Designing a nanobody against acyl carrier protein

The target is an acyl carrier protein from Bacillales, a member of a family of small helical proteins that carry acyl chains during biosynthesis. The site is a patch of helices and loops where hydrophobic side chains mix with acidic ones.

Target sequence: MERLKKIIQDLCFQTQEINENTSLLTDLGFDSLQILRLLVEIENEYKFKISYDSIDYEIFNKYGELEAYVTSKIQS

Starting nanobody: QVQLVESGGGSVQAGGSLRLSCAASGKTSSLDAMGWFRQAPGKEREGVAALSTDGGNTYYADSVKGRFTVSLDNAKNTVYLQMNSLKPEDTALYYCAAGLALVPGGRVYWLWFYWGQGTQVTVSA

Residues are numbered sequentially along each chain, without an antibody numbering scheme. All structures and binding effects here are computed predictions that experiments would have to confirm.

At the start, the binder's CDR1 lies along target residues Leu25 to Ser32. Its CDR3 covers target Ile35, Leu36, Tyr52, Tyr57 and Phe60, and forms a salt bridge with Asp53. Each step mutates the binder and is compared with the incumbent, the best design so far.

1. L102R, P104K, R107A and L111F, all in CDR3, together score below the starting design. The variant has no reliable pose, so only the old contacts can guide us. Binder Leu102 and Pro104 pack against target Leu36 and Tyr52, Arg107 pairs with Asp53, and Leu111 meets Phe60. Putting charges on a hydrophobic patch while removing a salt bridge is plausibly costly.

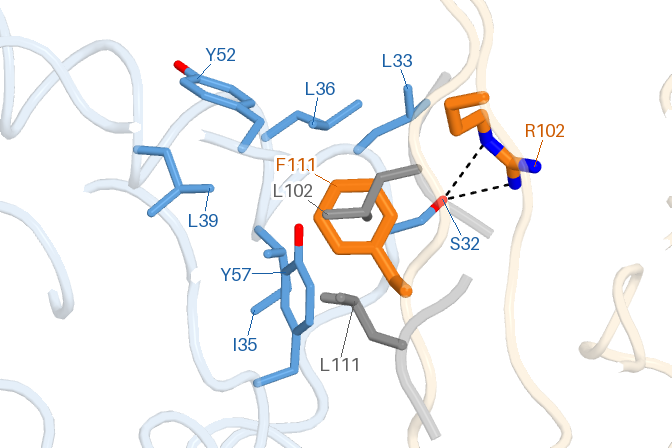
L102R and L111F near target Ile35, Leu36, Tyr52 and Tyr57, with old side chains gray, new ones orange and target residues blue. In every panel, a dashed line is a polar contact in that particular model; a bond that most other predictions lack is treated as absent in the text.

2. S30I, in CDR1, scores level with the starting design, which remains the incumbent. Binder Ser30 hydrogen-bonds to the backbone of target Leu25 and rests on Gly29. Isoleucine has no hydroxyl, so that bond may matter little, although the variant's placement is uncertain.

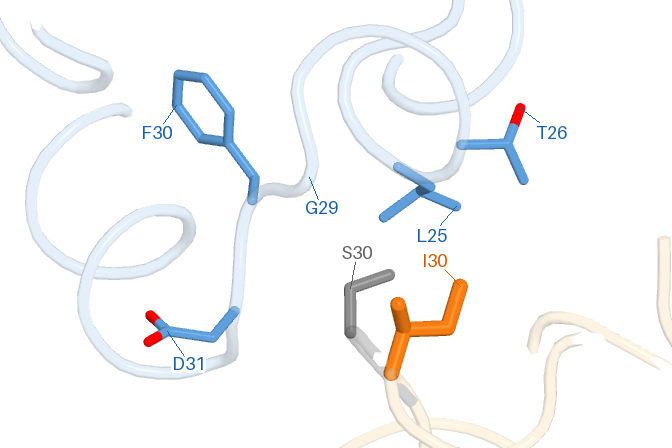
S30I beside target Leu25, Thr26 and Gly29.

3. The combination K27Q, D32S, Y109E and F113S scores below the incumbent. No dependable pose emerges. It alters the binder's CDR1 contacts with target Thr26 and Ser32, and removes two CDR3 rings, one lying on Tyr52 and Asp53, the other on Leu25, Tyr57 and Phe60. The lost packing could be responsible, as could an acid placed near Asp53.

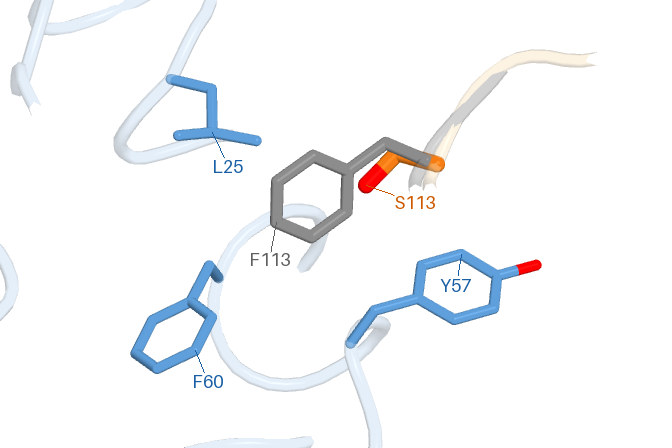
F113S with target Leu25, Tyr57 and Phe60, the variant laid onto the earlier pose.

4. With S29P, S30G, P104R and L111P, the design scores far above the incumbent and replaces it. Binder Arg104 keeps proline's packing on target Tyr52, adds a hydrogen bond to it, and reaches Glu43 to form a salt bridge. Pro111 sits on Tyr57, whereas leucine sat on Phe60. In CDR1, Pro29 and Gly30 only graze the target loop around Gly29. The Ser30 hydrogen bond is gone, as is binder Leu102's contact with Tyr52. The new charge pair is an attractive explanation, but the four mutations share the credit.

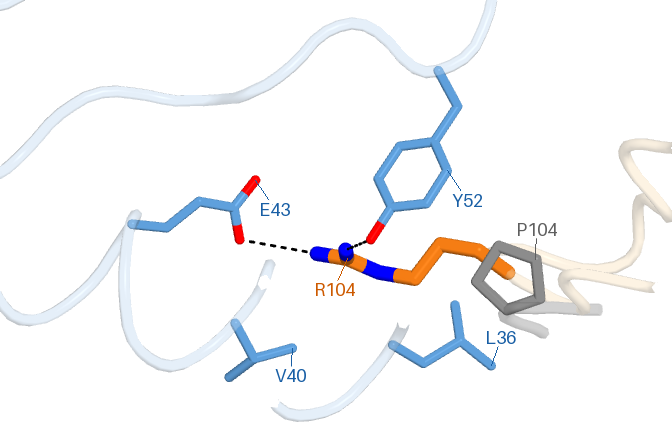
P104R among target Leu36, Val40, Glu43 and Tyr52.

5. R107G alone scores far below the new incumbent. Binder Arg107 forms a salt bridge with target Asp53, and glycine makes no lasting contact. The charge pair is probably important, though glycine may also loosen CDR3.

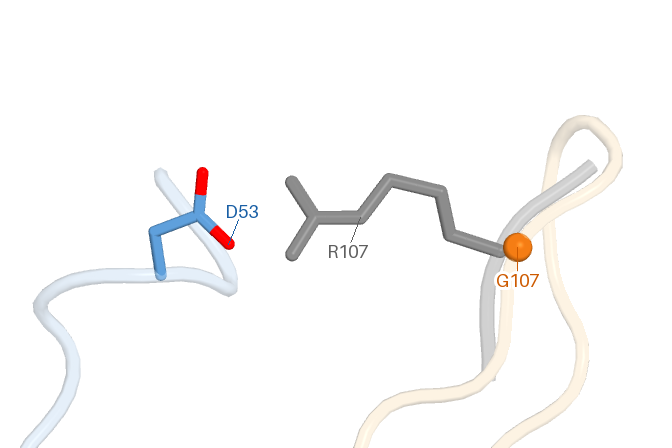
R107G opposite target Asp53.

6. Y109K scores below the incumbent. Binder Tyr109 packs against target Tyr52 and Asp53, whereas lysine finds no stable partner and the nanobody adopts another pose. Even beside an acid, a flexible positive side chain seems a poor substitute for a broad ring.

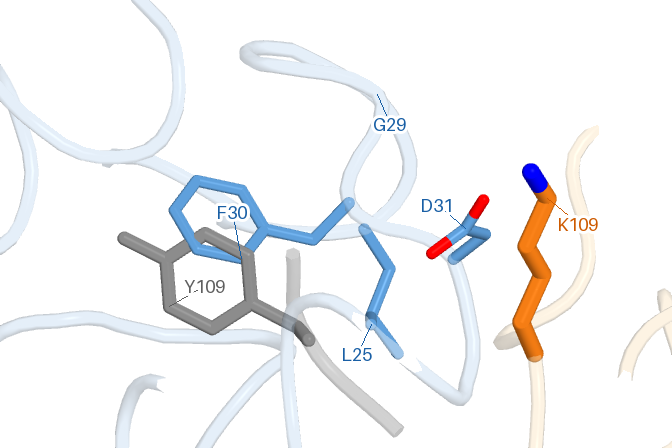
Y109K with target Leu25, Gly29, Phe30 and Asp31, the old binder laid onto the new pose.

7. G30S, R104P and P111L restore three starting residues, W112P is added, and the result scores below the incumbent. Binder Ser30 meets target Asp31, Leu111 covers Tyr57 and Phe60, and Pro112 reaches Tyr57 where tryptophan had no regular contact. Leu102 also regains Tyr52. However, Pro104 packs on Leu36 and Tyr52 without arginine's hydrogen bond or its bridge to Glu43. The added packing apparently does not make up for what the reversions remove.

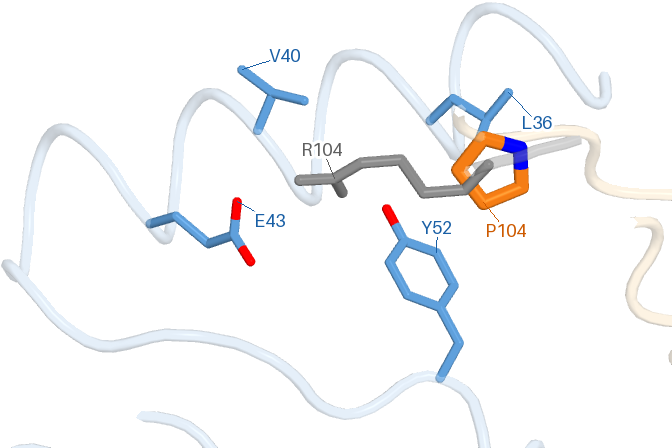
R104P near target Leu36, Glu43 and Tyr52.

8. The pair L102I and W112F scores above the incumbent and is carried forward. Binder Ile102 retains leucine's contacts with target Ile35, Leu36 and Tyr57, and exchanges Ser32 for Tyr52. Phe112 just brushes Glu58. Nearby, binder Arg104 gains packing on Leu36 but loses its hydrogen bond to Tyr52, and Phe113 gains Glu58. Isoleucine's branching may fit this hydrophobic patch better, although neither mutation is tested alone.

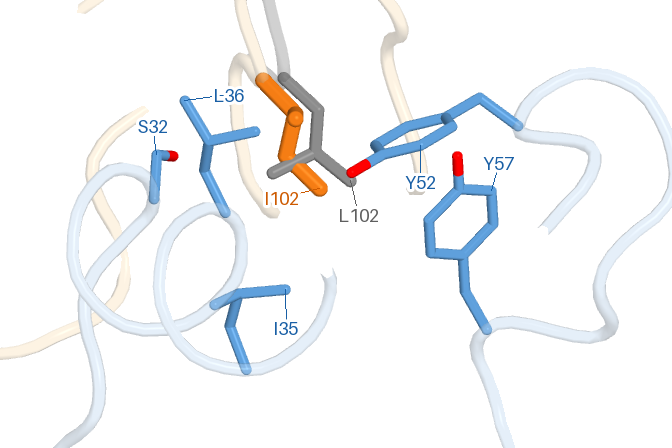
L102I amid target Ser32, Ile35, Leu36, Tyr52 and Tyr57.

9. G30S, I102R, R104V and Y109L yield a variant that scores far below the incumbent. It cannot be placed with confidence. Besides changing a light CDR1 contact, it puts a charge where binder Ile102 meets hydrophobic groups, removes the bridge to target Glu43, and takes the ring away from Tyr52 and Asp53. Any of these could hurt.

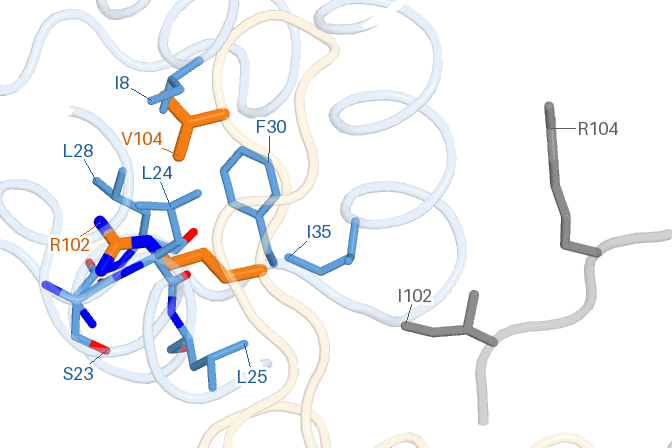
I102R and R104V with target Leu24, Leu25, Phe30 and Ile35, the variant laid onto the earlier pose.

10. Paired, D32H and P111L score far below the incumbent. The pose is again unresolved. Binder Asp32 hydrogen-bonds to both the side chain and backbone of target Ser32, despite the like charge of neighboring Asp31. Histidine would ease that repulsion but may not reproduce the bonds, and the simultaneous loss of Pro111 from target Tyr57 prevents a clean reading.

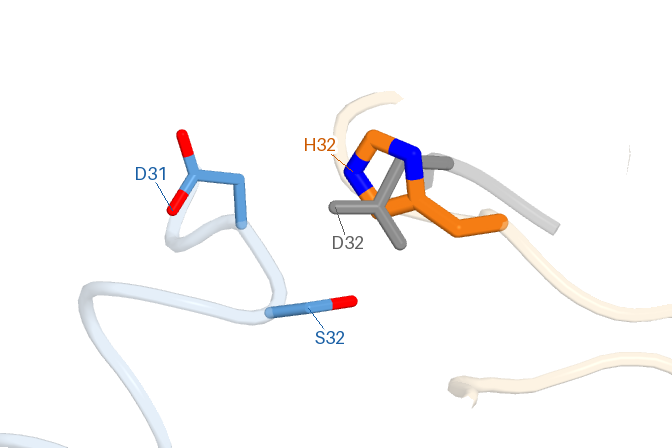
D32H next to target Asp31 and Ser32.

11. On its own, P111S scores far below the incumbent. Binder Pro111 packs on target Tyr57, while the serine variant has no well-defined pose. Proline offers a nonpolar surface and also restricts the backbone. Since the leucine variants have fallen short too, its hold on the shape of CDR3 may be the more important role.

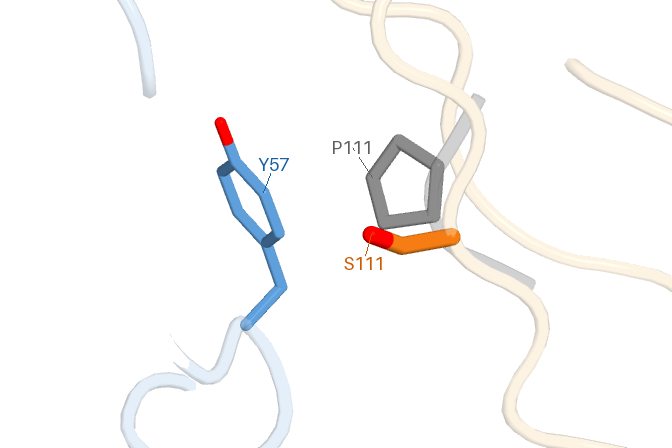
P111S beside target Tyr57.

12. A design carrying D32I and A101S scores far below the incumbent. Its position on the target is uncertain. Both original residues hydrogen-bond to target Ser32, binder Ala101 through its backbone. Serine could keep that backbone bond, but isoleucine cannot replace the carboxylate's bonds, which makes D32I the likelier cause.

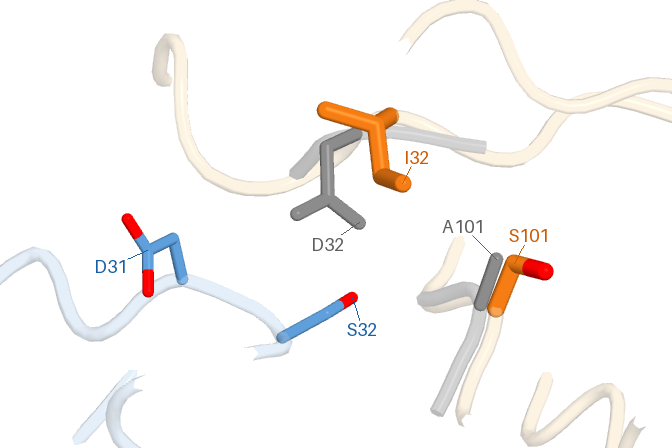
D32I and A101S around target Asp31 and Ser32.

13. I102L with R104W scores far below the incumbent. Binder Leu102 regains target Ser32 but loses Leu36 and Tyr52. Trp104 packs on Tyr52 alone, without arginine's contact with Leu36 or its bridge to Glu43. Binder Asp32 and Leu100 also draw back from Asp31, and Asp32 stops packing on Ser32. A large ring seems unable to replace a side chain that both packs and pairs charges.

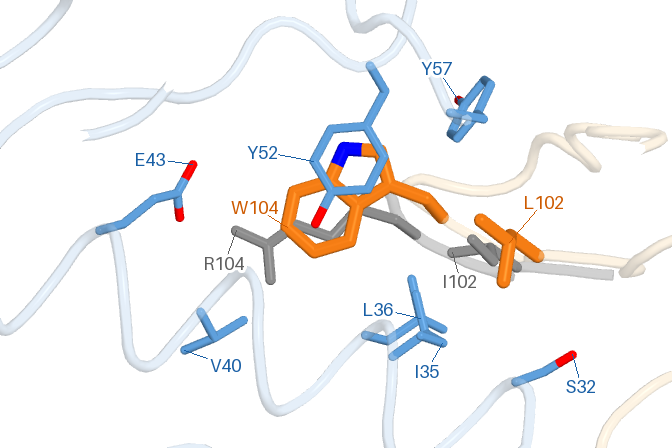
I102L and R104W near target Ile35, Leu36, Glu43 and Tyr52.

14. Four aromatic substitutions, G30Y, I102F, V103F and Y109F, score far below the incumbent. No trustworthy pose is found. Binder Gly30 and Val103 only skim the target, Ile102 sits among Ile35, Leu36, Tyr52 and Tyr57, and Tyr109 lies on Tyr52 and Asp53. Three new rings may crowd the interface, and the lost tyrosine hydroxyl could also matter.

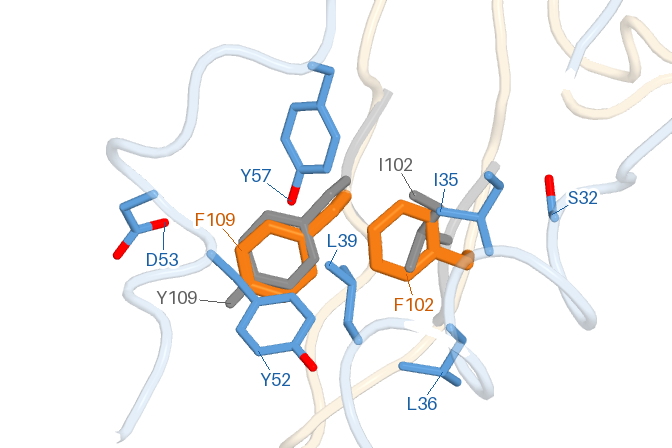
I102F and Y109F with target Ile35, Leu36, Tyr52, Asp53 and Tyr57.

15. The set T28K, R104M, Y109W and F112Y scores far below the incumbent. Binder Met104 preserves the packing on target Leu36 and Tyr52 but cannot form a salt bridge with Glu43. Trp109 keeps tyrosine's contacts and adds a hydrogen bond to the Tyr52 backbone. Lys28 loses threonine's slight touch on Thr26, Tyr112 still grazes Glu58, and binder Ile102 loses Tyr52. With so much packing retained, the missing charge at 104 is the leading suspect.

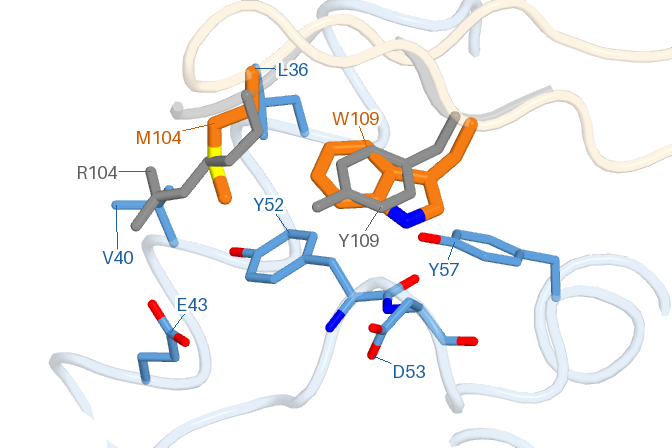
R104M and Y109W near target Leu36, Glu43, Tyr52 and Asp53.

16. Taken together, G30D, D32E, Y109R and F113W score far below the incumbent. The nanobody binds in a different predicted pose, with its Asp30 and Arg109 making no consistent contact. Glu32 keeps the hydrogen bonds to target Ser32 and stays near Asp31. Trp113 leaves Leu25 and Glu58, packs on Ser32 and Leu36, and hydrogen-bonds to Tyr57. As in step 6, a positive residue at 109 accompanies a changed pose, suggesting that the tyrosine helps orient the binder.

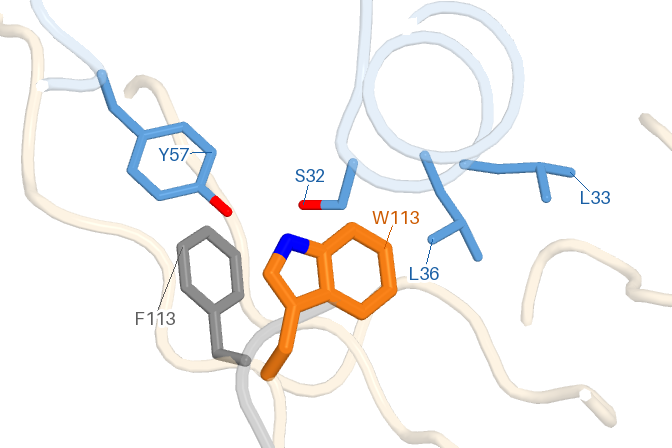
F113W with target Ser32, Leu36 and Tyr57, the old binder laid onto the new pose.

17. A101G, R104D, P111L and F113Y in combination score far below the incumbent. The model settles on no clear pose. An aspartate at binder position 104 would be expected to repel target Glu43. The other mutations alter residues contacting target Ser32, Tyr57 and Leu25, and losing alanine and proline may make CDR3 more mobile.

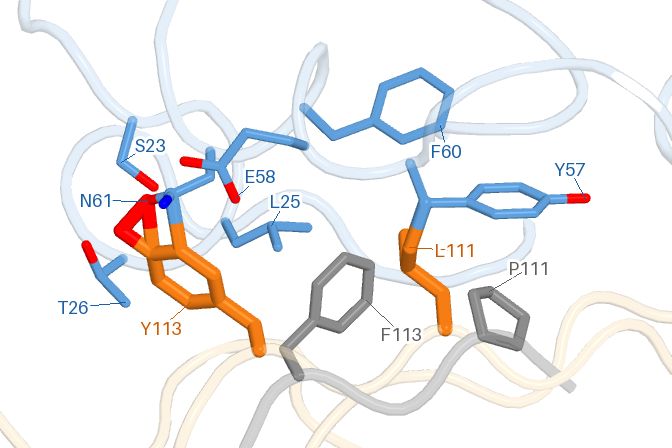
F113Y and P111L near target Leu25, Tyr57, Glu58 and Phe60.

18. Y114Q scores above the incumbent and takes its place. Binder Tyr114, in CDR3, only brushes target Thr26 and Asn61, and glutamine makes no persistent contact. The contacts do not explain this gain.

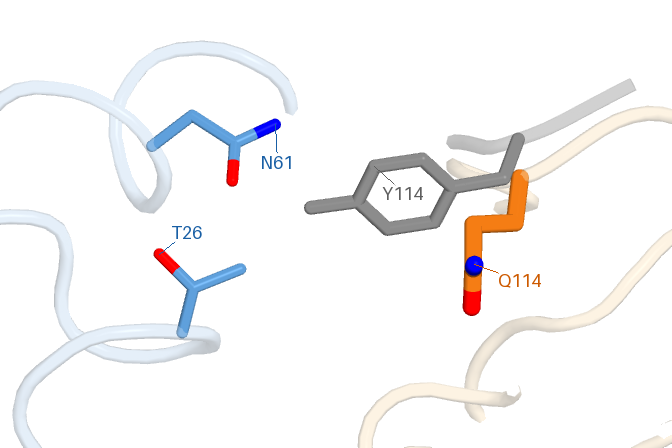
Y114Q near target Thr26 and Asn61.

The best design comes from step 18 and carries S29P, S30G, L102I, P104R, L111P, W112F and Y114Q. It scores far above the start, and its interface is predicted with confidence.

Final nanobody: QVQLVESGGGSVQAGGSLRLSCAASGKTPGLDAMGWFRQAPGKEREGVAALSTDGGNTYYADSVKGRFTVSLDNAKNTVYLQMNSLKPEDTALYYCAAGLAIVRGGRVYWPFFQWGQGTQVTVSA

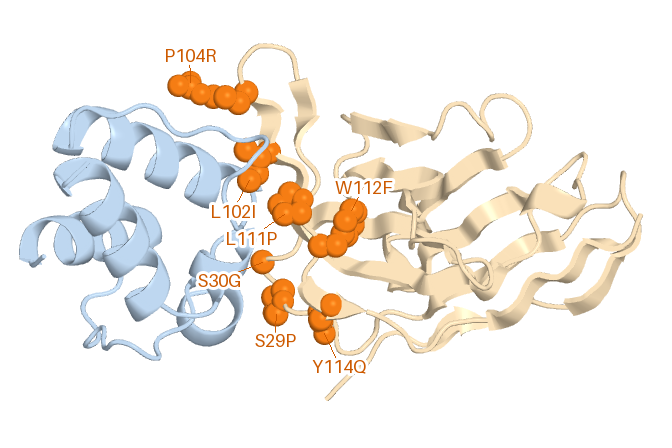
The final complex, with the target pale blue, the binder pale orange and side chains that differ from the start as orange spheres.

For this target, the predictions favor a hydrophobic CDR3 center with positive charges reaching the surrounding acids. Binder Ile102 supplies a branched aliphatic side chain for target Ile35, Leu36, Tyr52 and Tyr57, with Leu100 on Ile35 and Phe113 on Leu25 and Tyr57. Arginines at 104 and 107 pair with target Glu43 and Asp53. Tyrosine at 109 covers target Tyr52, and proline at 111 rests on Tyr57. Binder Asp32 and the backbone of Ala101 provide hydrogen bonds to target Ser32.

Single mutations support Arg107, Tyr109, Pro111 and the peripheral Gln114 most directly, while the other preferences are inferred from combinations and contacts. The predictions argue against removing either arginine, placing charge at 102 or 109, replacing Pro111 or Asp32, and adding several bulky rings at once.